# A nanobody against a helix and loop of bacterial glutathione peroxidase

The nanobody covers a patch of bacterial glutathione peroxidase formed mainly by the end of one helix and the loop that follows it, with a second helix and another loop at the edges. All structures and outcomes described here are computed, and none has been measured.

Target sequence: MSVYDFTVKTIRGEEKSMADYKGKVLLIVNTASKCGFTPQYKELQELYDEYKDKGFEVLAFPCNQFGQQEPGSESEIERFCQLNYGVTFPLFAKVDVNGANAHPLFVYLTEKAPGILGTKAIKWNFTKFLVDKNGNVVGRFAPQTKPSELKQEIEKLLNV

Starting nanobody, numbered sequentially along the chain: EVQLVESGGGLVQPGGSLTLSCAASGFDGELEVMAWYRQAPGKKRELVAGILSDGITNYMDSVKGRFTISRDNAKNSVYLQMNSLRAEDTAVYYCATTIPIRGPLYRVWGQGTLVTVSS

Predicted structure:
């Protein structure tokens, strides 16, 4: 089983197979619009702009489980991201990332990349997972890790 | 297909004002988001202000209270009123929009208009 075995829903409600991302390096992030880390959208867009033509994707999954900081509809979230940060990378439908209703993709990500001390649960908004070109989960990064700090690892995985 | 043309840049003294204009063409319908970015020499392009089709706006912190973005949906035009200009506002200003062609959004840029704030 790999990340490519999962189906996700885009922010506009369309089903999308993760297999559509085969051969790309993926940065998968749970996000929120009303968080102290929300300004990280700027750096996520900058990473996307810099590396998208080299086989890199940013996949953002809105999540309301942390502090109720993503209460809006998918349409409101998409408009917020475009207006405030000029986001053009893929956005997905809002998901749970912990608990009984966690999206299977995030259950898989946390199993493959457990947190510090082996805890699997995602701790806050803007937790980041890095996936190589073969669909292997190769890294997990805390919310405090800025997207710009991931450039070297991304370049290594892109072989650039 | 979609083209953005900026105008209104120029040389202005500190404390002065300018109005930038941007006209969009080649798109049937209403553009959901229109925005102004700027790029100073040696700096990354940064979002200055944005506006949605229903008039909801956002501004970068350093321009709040000095700049006002507005739009005319019938003309597919966006405007940036810049007041109380400072030397750090010197940059090439770019109009931008995004188009939902397929999958990810597609960003369209204008050619830019130079604003120089200098005494």
């Amino acid at each position: 089983m790999s990340v490519y075995d999962f189906t996700v829903k885009t922010i506009r409600g369309e089903e999308k197979s993760m297999a559509d991302y085969k051969g790309k390096v993926l940065l998968i992030v749970n996000t929120a619009s009303k968080c102290g880390f929300t300004p990280q959208y700027k750096e996520l867009q900058e990473l996307y702009d810099e590396y998208k033509d080299k086989g890199f994707e940013v996949l953002a999954f809105p999540c309301n489980q942390f502090g109720q900081q993503e209460p809006g509809s998918e349409s409101e979230i998409e408009r917020f991201c475009q207006l405030n940060y000029g986001v053009t990378f893929p956005l997905f439908a809002k998901v749970d990332v912990n608990g009984a209703n966690a999206h299977p993709l995030f259950v898989y990500l946390t199993e493959k990349a457990p947190g510090i001390l082996g805890t699997k649960a995602i701790k806050w908004n803007f937790t980041k997972f890095l996936v190589d070109k073969n669909g292997n989960v190769v890294g997990r990064f805390a919310p405090q890790t800025k997207p710009s700090e991931l450039k070297q690892e991304i370049e290594k995985l892109l072989n650039v | 297909e979609v083209q953005l043309v900026e105008s209104g840049g120029g040389l202005v003294q500190p404390g002065g004002s300018l109005t930038l204009s941007c006209a969009a063409s080649g798109f049937d319908g209403e553009l959901e988001v229109m925005a102004w970015y700027r790029q100073a020499p040696g700096k990354k392009r940064e979002l200055v202000a944005g506006i949605l089709s229903d008039g909801i706006t956002n501004y970068m912190d350093s321009v709040k209270g000095r700049f006002t973005i507005s739009r005319d949906n019938a003309k597919n035009s966006v405007y940036l009123q810049m007041n109380s200009l400072r030397a750090e506002d010197t940059a090439v200003y770019y109009c931008a929009t995004t188009i939902p062609i397929r999958g990810p959004l597609y960003r369209v840029w204008g050619q830019g208009t130079l604003v120089t704030v200098s005494s």

Target Arg79, on the main helix, forms salt bridges with binder Glu32 in CDR1 and Asp54 in CDR2. Binder Leu52 lies against target Arg79 and Leu83, binder Val33 against target Gln82, and binder Asn58 against target Leu83 and Asn84, hydrogen-bonding to the latter.

In CDR3, Thr98 hydrogen-bonds to target Gln82, while Leu105 rests on target Gln82 and Thr88. Binder Arg107 meets target Thr88 and hydrogen-bonds to the backbone of target Gly86. From the framework, Leu47 covers target Asn84 and Tyr85, and Lys44 pairs with target Glu46.

Every replacement is in the binder, and each mutant is compared with the parent, the best design so far.

## p.Asp54Leu

With p.Asp54Leu in CDR2, the modelled interface deteriorates. The salt bridge to target Arg79 disappears, and leucine finds no lasting contact in exchange, probably leaving a hydrophobic group exposed to water. Asp54 stays.

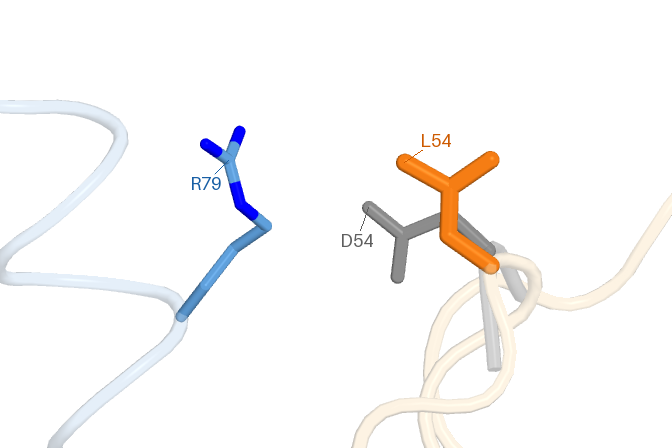
p.Asp54Leu beside target Arg79, with the old side chain in gray, the new one in orange and the target residue in blue. Each close-up shows one of several predicted models, with close polar atoms joined by dashes; the text counts only contacts that most of the models share.

## p.Arg107Asp

The CDR3 replacement p.Arg107Asp gives a large predicted loss. The mutant cannot be placed reliably on the target, so its contacts are unknown. A short acid presumably cannot reproduce arginine's hydrogen bond to the target Gly86 backbone or its reach across target Thr88.

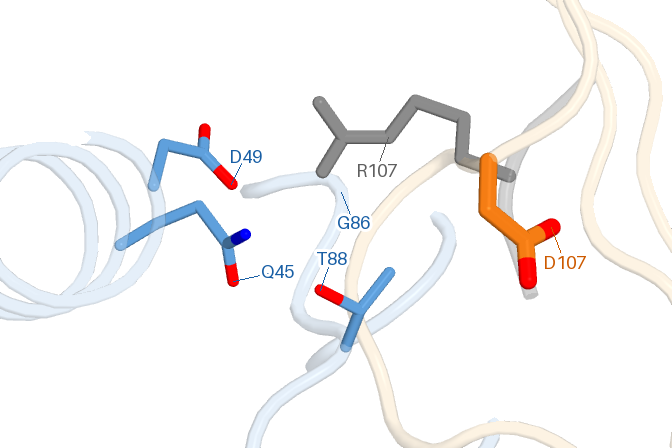
p.Arg107Asp laid onto the parent's pose, with target Gln45, Asp49, Gly86 and Thr88.

## p.Asp54Arg

Reversing a CDR2 charge with p.Asp54Arg leaves the prediction essentially unchanged, and the parent stays. The contacts do not explain this: a positive charge now sits near target Arg79, and binder Lys44 loses its bridge to target Glu46. Set beside the leucine result, it suggests that polarity matters more at position 54 than the salt bridge itself.

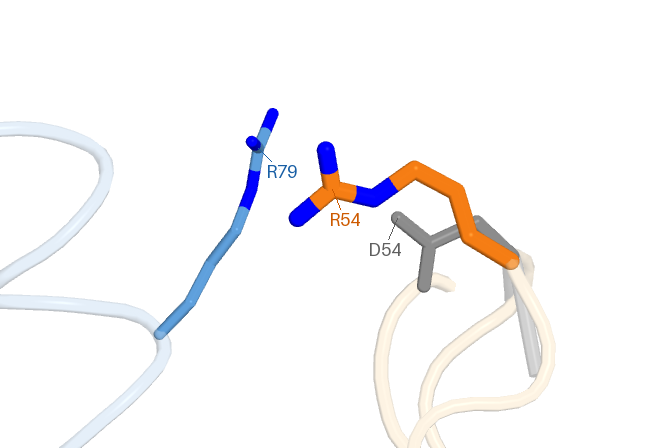
p.Asp54Arg beside target Arg79.

## p.Thr57Arg

The predicted effect of p.Thr57Arg in CDR2 is neutral. Threonine and arginine both merely graze target Leu83, so this position seems to contribute little. Thr57 is retained.

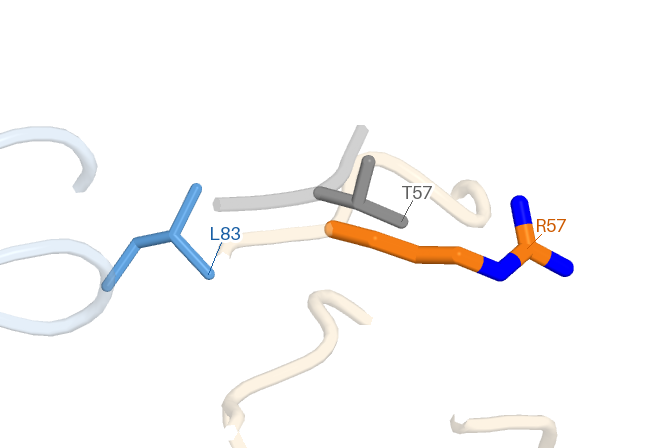
p.Thr57Arg beside target Leu83.

## p.Gly50Arg and p.Leu105Phe

Combining p.Gly50Arg in CDR2 with p.Leu105Phe in CDR3 is expected to give a much weaker binder. In the parent, Gly50 just brushes target Leu83 and Leu105 lies on target Gln82 and Thr88; the mutant has no dependable bound arrangement. Either larger side chain could crowd the interface, but their effects cannot be separated.

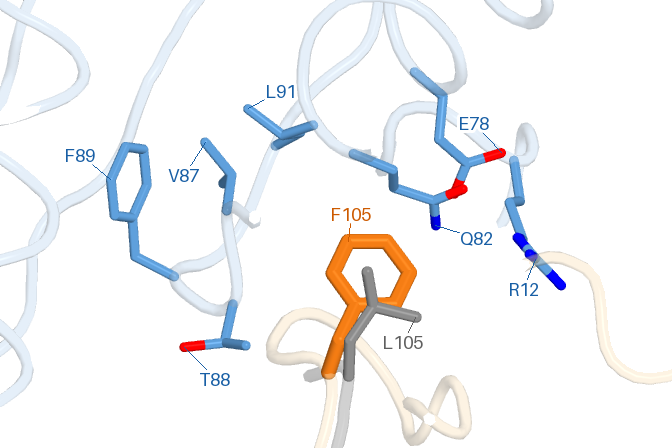
p.Leu105Phe among target residues including Arg12, Glu78, Gln82 and Thr88.

## p.Pro104Val

With p.Pro104Val in CDR3, the modelled interface improves, and this mutant becomes the parent. Proline only skims target Tyr48, Thr88 and Pro90, valine makes no persistent contact, and binder Thr98 loses its hydrogen bond to target Gln82. Contacts therefore do not account for the gain. Removing proline's backbone constraint may let the loop settle more comfortably.

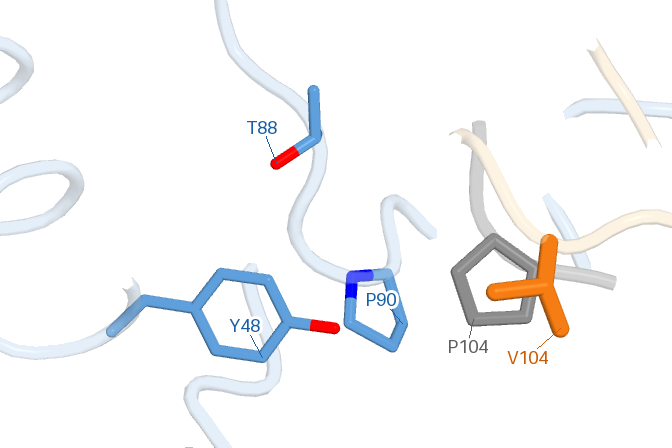
p.Pro104Val with target Tyr48, Thr88 and Pro90.

## p.Glu32Asp

Shortening the CDR1 acid through p.Glu32Asp brings a predicted gain. The salt bridge to target Arg79 survives, and binder Pro100 now rests against target Arg12. Holding the same charge on a side chain one methylene shorter may seat the neighbouring loops more closely. The parent now carries Asp32 and Val104.

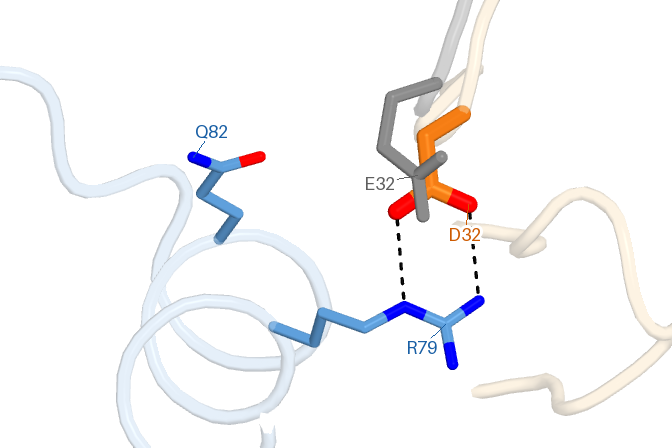
p.Glu32Asp with target Arg79 and Gln82.

## p.Asp54Asn and p.Arg107Ala

Together, p.Asp54Asn and p.Arg107Ala have a strongly negative predicted effect, and no reliable complex emerges. One removes a charge facing target Arg79, and the other removes the side chain reaching target Gly86 and Thr88. The earlier single replacements make the loss of Arg107 the likelier cause, though this pair does not isolate it.

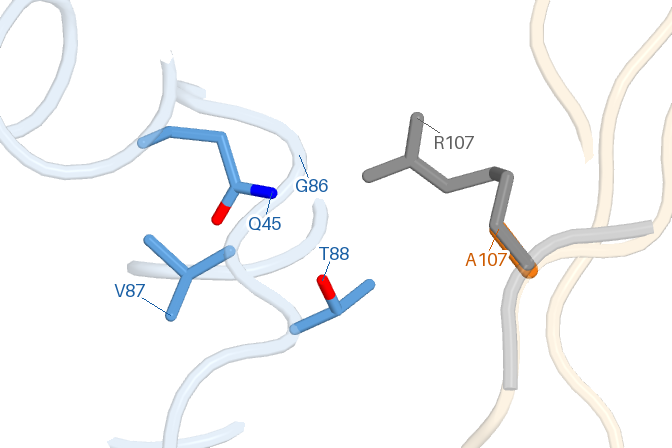
p.Arg107Ala laid onto the parent's pose, with target Gln45, Gly86, Val87 and Thr88.

## p.Leu105Gln

The p.Leu105Gln mutant is expected to be a weaker binder. Glutamine lies against target Thr88 just as leucine does, so the difference probably comes from chemistry: an amide is costly to withdraw from water unless it gains a hydrogen bond in return.

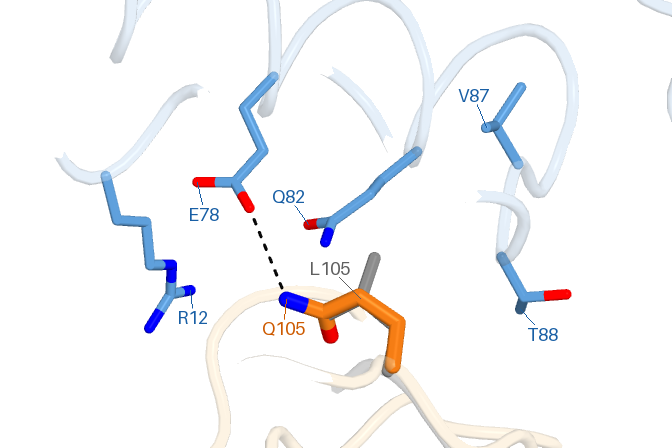
p.Leu105Gln with target Arg12, Glu78, Gln82, Val87 and Thr88.

## p.Leu105Lys

At the same position, p.Leu105Lys produces a large predicted loss. Lysine keeps the contact with target Thr88 and even adds a salt bridge to target Glu78, but binder Pro100 leaves target Arg12. The new ion pair apparently does not repay the cost of putting a charge where leucine sits. Leu105 stays.

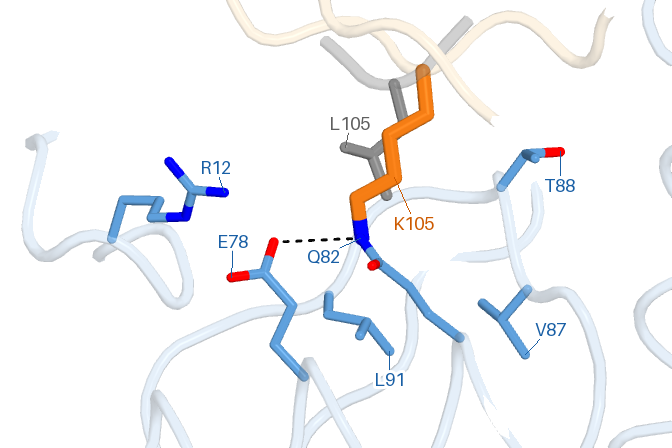
p.Leu105Lys among target residues including Arg12, Glu78 and Thr88.

## p.Asp32Thr

The modelled interface deteriorates with p.Asp32Thr. Threonine cannot form the salt bridge to target Arg79 and only grazes target Gln82. Binder Pro100 also loses its packing against target Arg12, as does binder Arg107 against target Thr88, suggesting that the CDR1 acid helps to position CDR3.

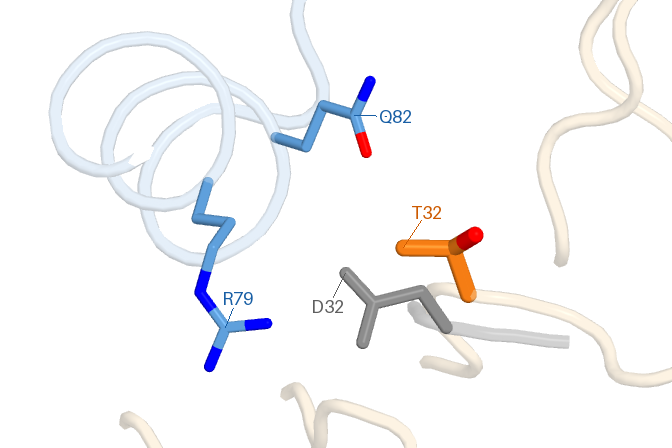
p.Asp32Thr with target Arg79 and Gln82.

## p.Asp32Asn and p.Arg107Ile

A mutant carrying p.Asp32Asn and p.Arg107Ile is expected to bind far more weakly. Its placement is too uncertain to read contacts from. Asparagine lacks the charge that pairs with target Arg79, and isoleucine's side chain cannot hydrogen-bond to target Gly86, so either or both could be responsible.

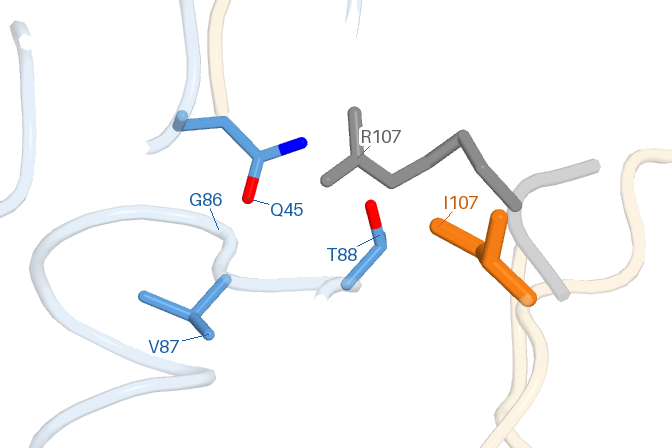
p.Arg107Ile with target Gln45, Gly86, Val87 and Thr88.

## p.Asp32Glu and p.Leu105Lys

When p.Asp32Glu accompanies p.Leu105Lys, the modelled interface deteriorates sharply. The acid at position 32 switches from target Arg79 to target Arg12, while Lys105 again meets target Glu78 and Thr88. Packing is lost between binder Val33 and target Gln82, and between binder Pro100 and target Arg12. The result agrees with the separate comparisons, which favor Asp32 and Leu105.

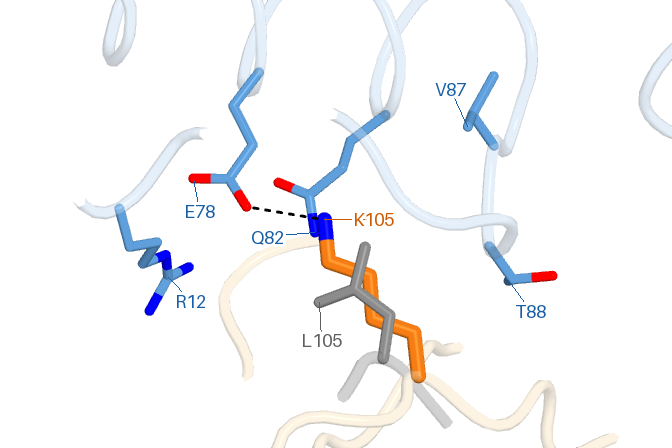
p.Leu105Lys with target Arg12, Glu78, Gln82, Val87 and Thr88.

## p.Asp54Tyr and p.Asn58Thr

The CDR2 pair p.Asp54Tyr and p.Asn58Thr gives a large predicted loss. Tyrosine trades the salt bridge to target Arg79 for a glancing contact, and binder Pro100 comes off target Arg12. Thr58 preserves the packing against target Leu83 and Asn84 and hydrogen-bonds to the latter. This casts suspicion on the bulky tyrosine, although neither replacement is tested alone.

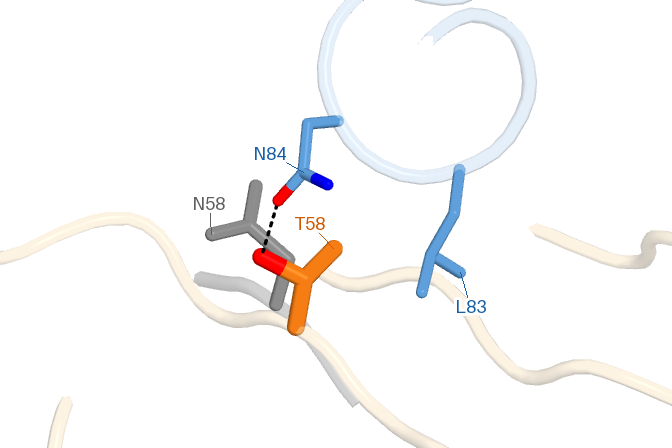
p.Asn58Thr with target Leu83 and Asn84.

## p.Val33Ala

For p.Val33Ala in CDR1, the predicted effect is strongly negative. Valine sits against target Gln82, which alanine scarcely reaches, and binder Pro100 again loses target Arg12. Removing two methyl groups probably leaves a gap over the helix. Val33 is retained.

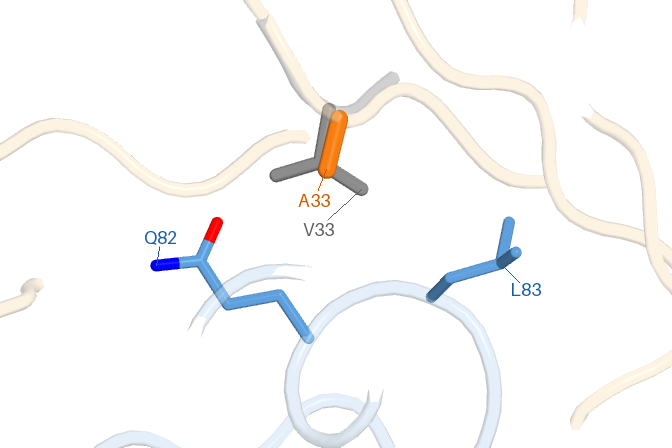
p.Val33Ala with target Gln82 and Leu83.

## p.Asn58Ser and p.Thr98Ile

Pairing p.Asn58Ser in CDR2 with p.Thr98Ile in CDR3 is expected to give a stronger binder, and both pass into the parent. Where Thr98 only brushes target Gln82 and Thr88, isoleucine fits against both and against target Gly86. Ser58 stays on target Leu83 and exchanges packing against target Asn84 for a hydrogen bond to it. Fuller packing, the hydrogen bond or both may underlie the gain.

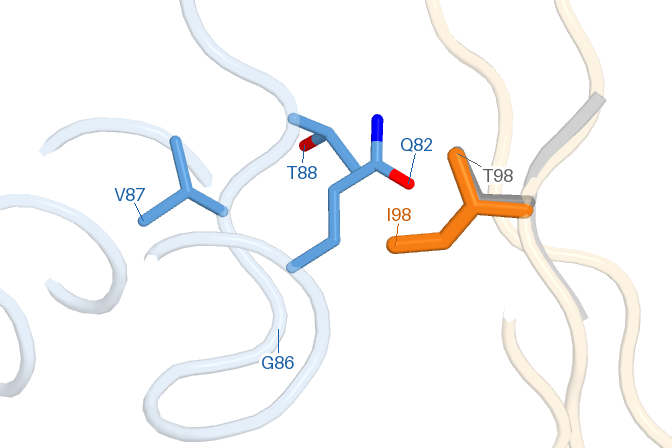
p.Thr98Ile with target Gln82, Gly86, Val87 and Thr88.

## p.Leu52Gln and p.Ile98Gln

With p.Leu52Gln in CDR2 and p.Ile98Gln in CDR3, the modelled interface deteriorates greatly, and the parent stays. Gln52 keeps leucine's contacts with target Arg79 and Leu83. Gln98 hydrogen-bonds to target Gln82 and touches target Thr88, but gives up target Gly86. New packing of binder Val33 on target Leu83 and binder Leu105 on target Gln82 does not compensate. Burying amides in place of hydrocarbon is plausibly costly at one or both sites.

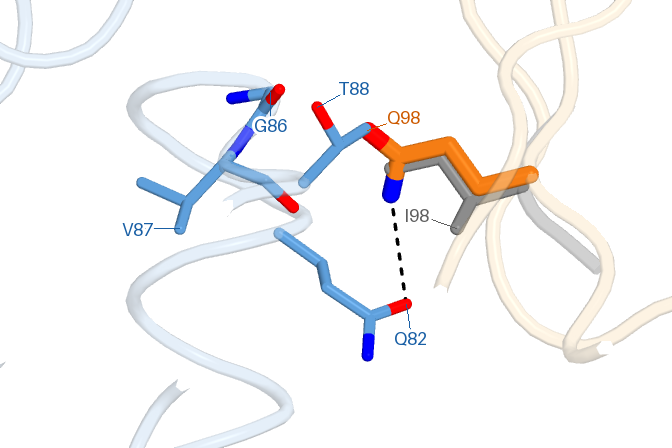
p.Ile98Gln with target Gln82, Gly86, Val87 and Thr88.

## The design with p.Glu32Asp, p.Asn58Ser, p.Thr98Ile and p.Pro104Val

The best design overall carries these four replacements. Its interface is modelled with confidence, and it is expected to be a much stronger binder than the starting nanobody.

Final sequence: EVQLVESGGGLVQPGGSLTLSCAASGFDGELDVMAWYRQAPGKKRELVAGILSDGITSYMDSVKGRFTISRDNAKNSVYLQMNSLRAEDTAVYYCATIIPIRGVLYRVWGQGTLVTVSS

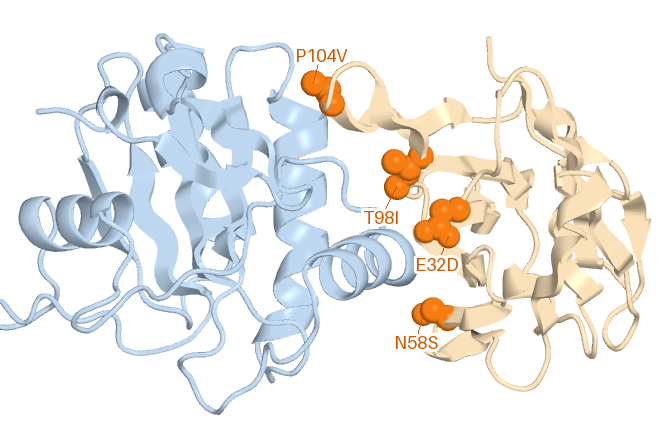
The whole final complex, with the target in pale blue, the binder in pale orange and the side chains that differ from the start as orange spheres.

## What this target wants from a binder

The predictions favor aliphatic side chains over the target surface from Arg79 to Thr88, supplied by binder Val33, Leu52, Ile98 and Leu105. Single replacements support Val33 and Leu105 directly, whereas the evidence for Leu52, Ile98 and the small hydrogen-bonding Ser58 comes from pairs. Framework Lys44 and Leu47 and CDR3 Pro100 complete the footprint but are never varied.

Among polar contacts, the predictions favor a short acid at binder position 32 facing target Arg79, and arginine at binder position 107 reaching the target Gly86 backbone. Binder position 54 tolerates either charge better than leucine, and position 104 does better with valine than with proline.

The changes to avoid in the binder are shrinking Val33, removing the charge of Asp32, replacing Arg107 and putting a polar or charged side chain at position 105. An added salt bridge or hydrogen bond does not ensure a predicted gain on this surface, particularly when it comes at the expense of a hydrophobic side chain.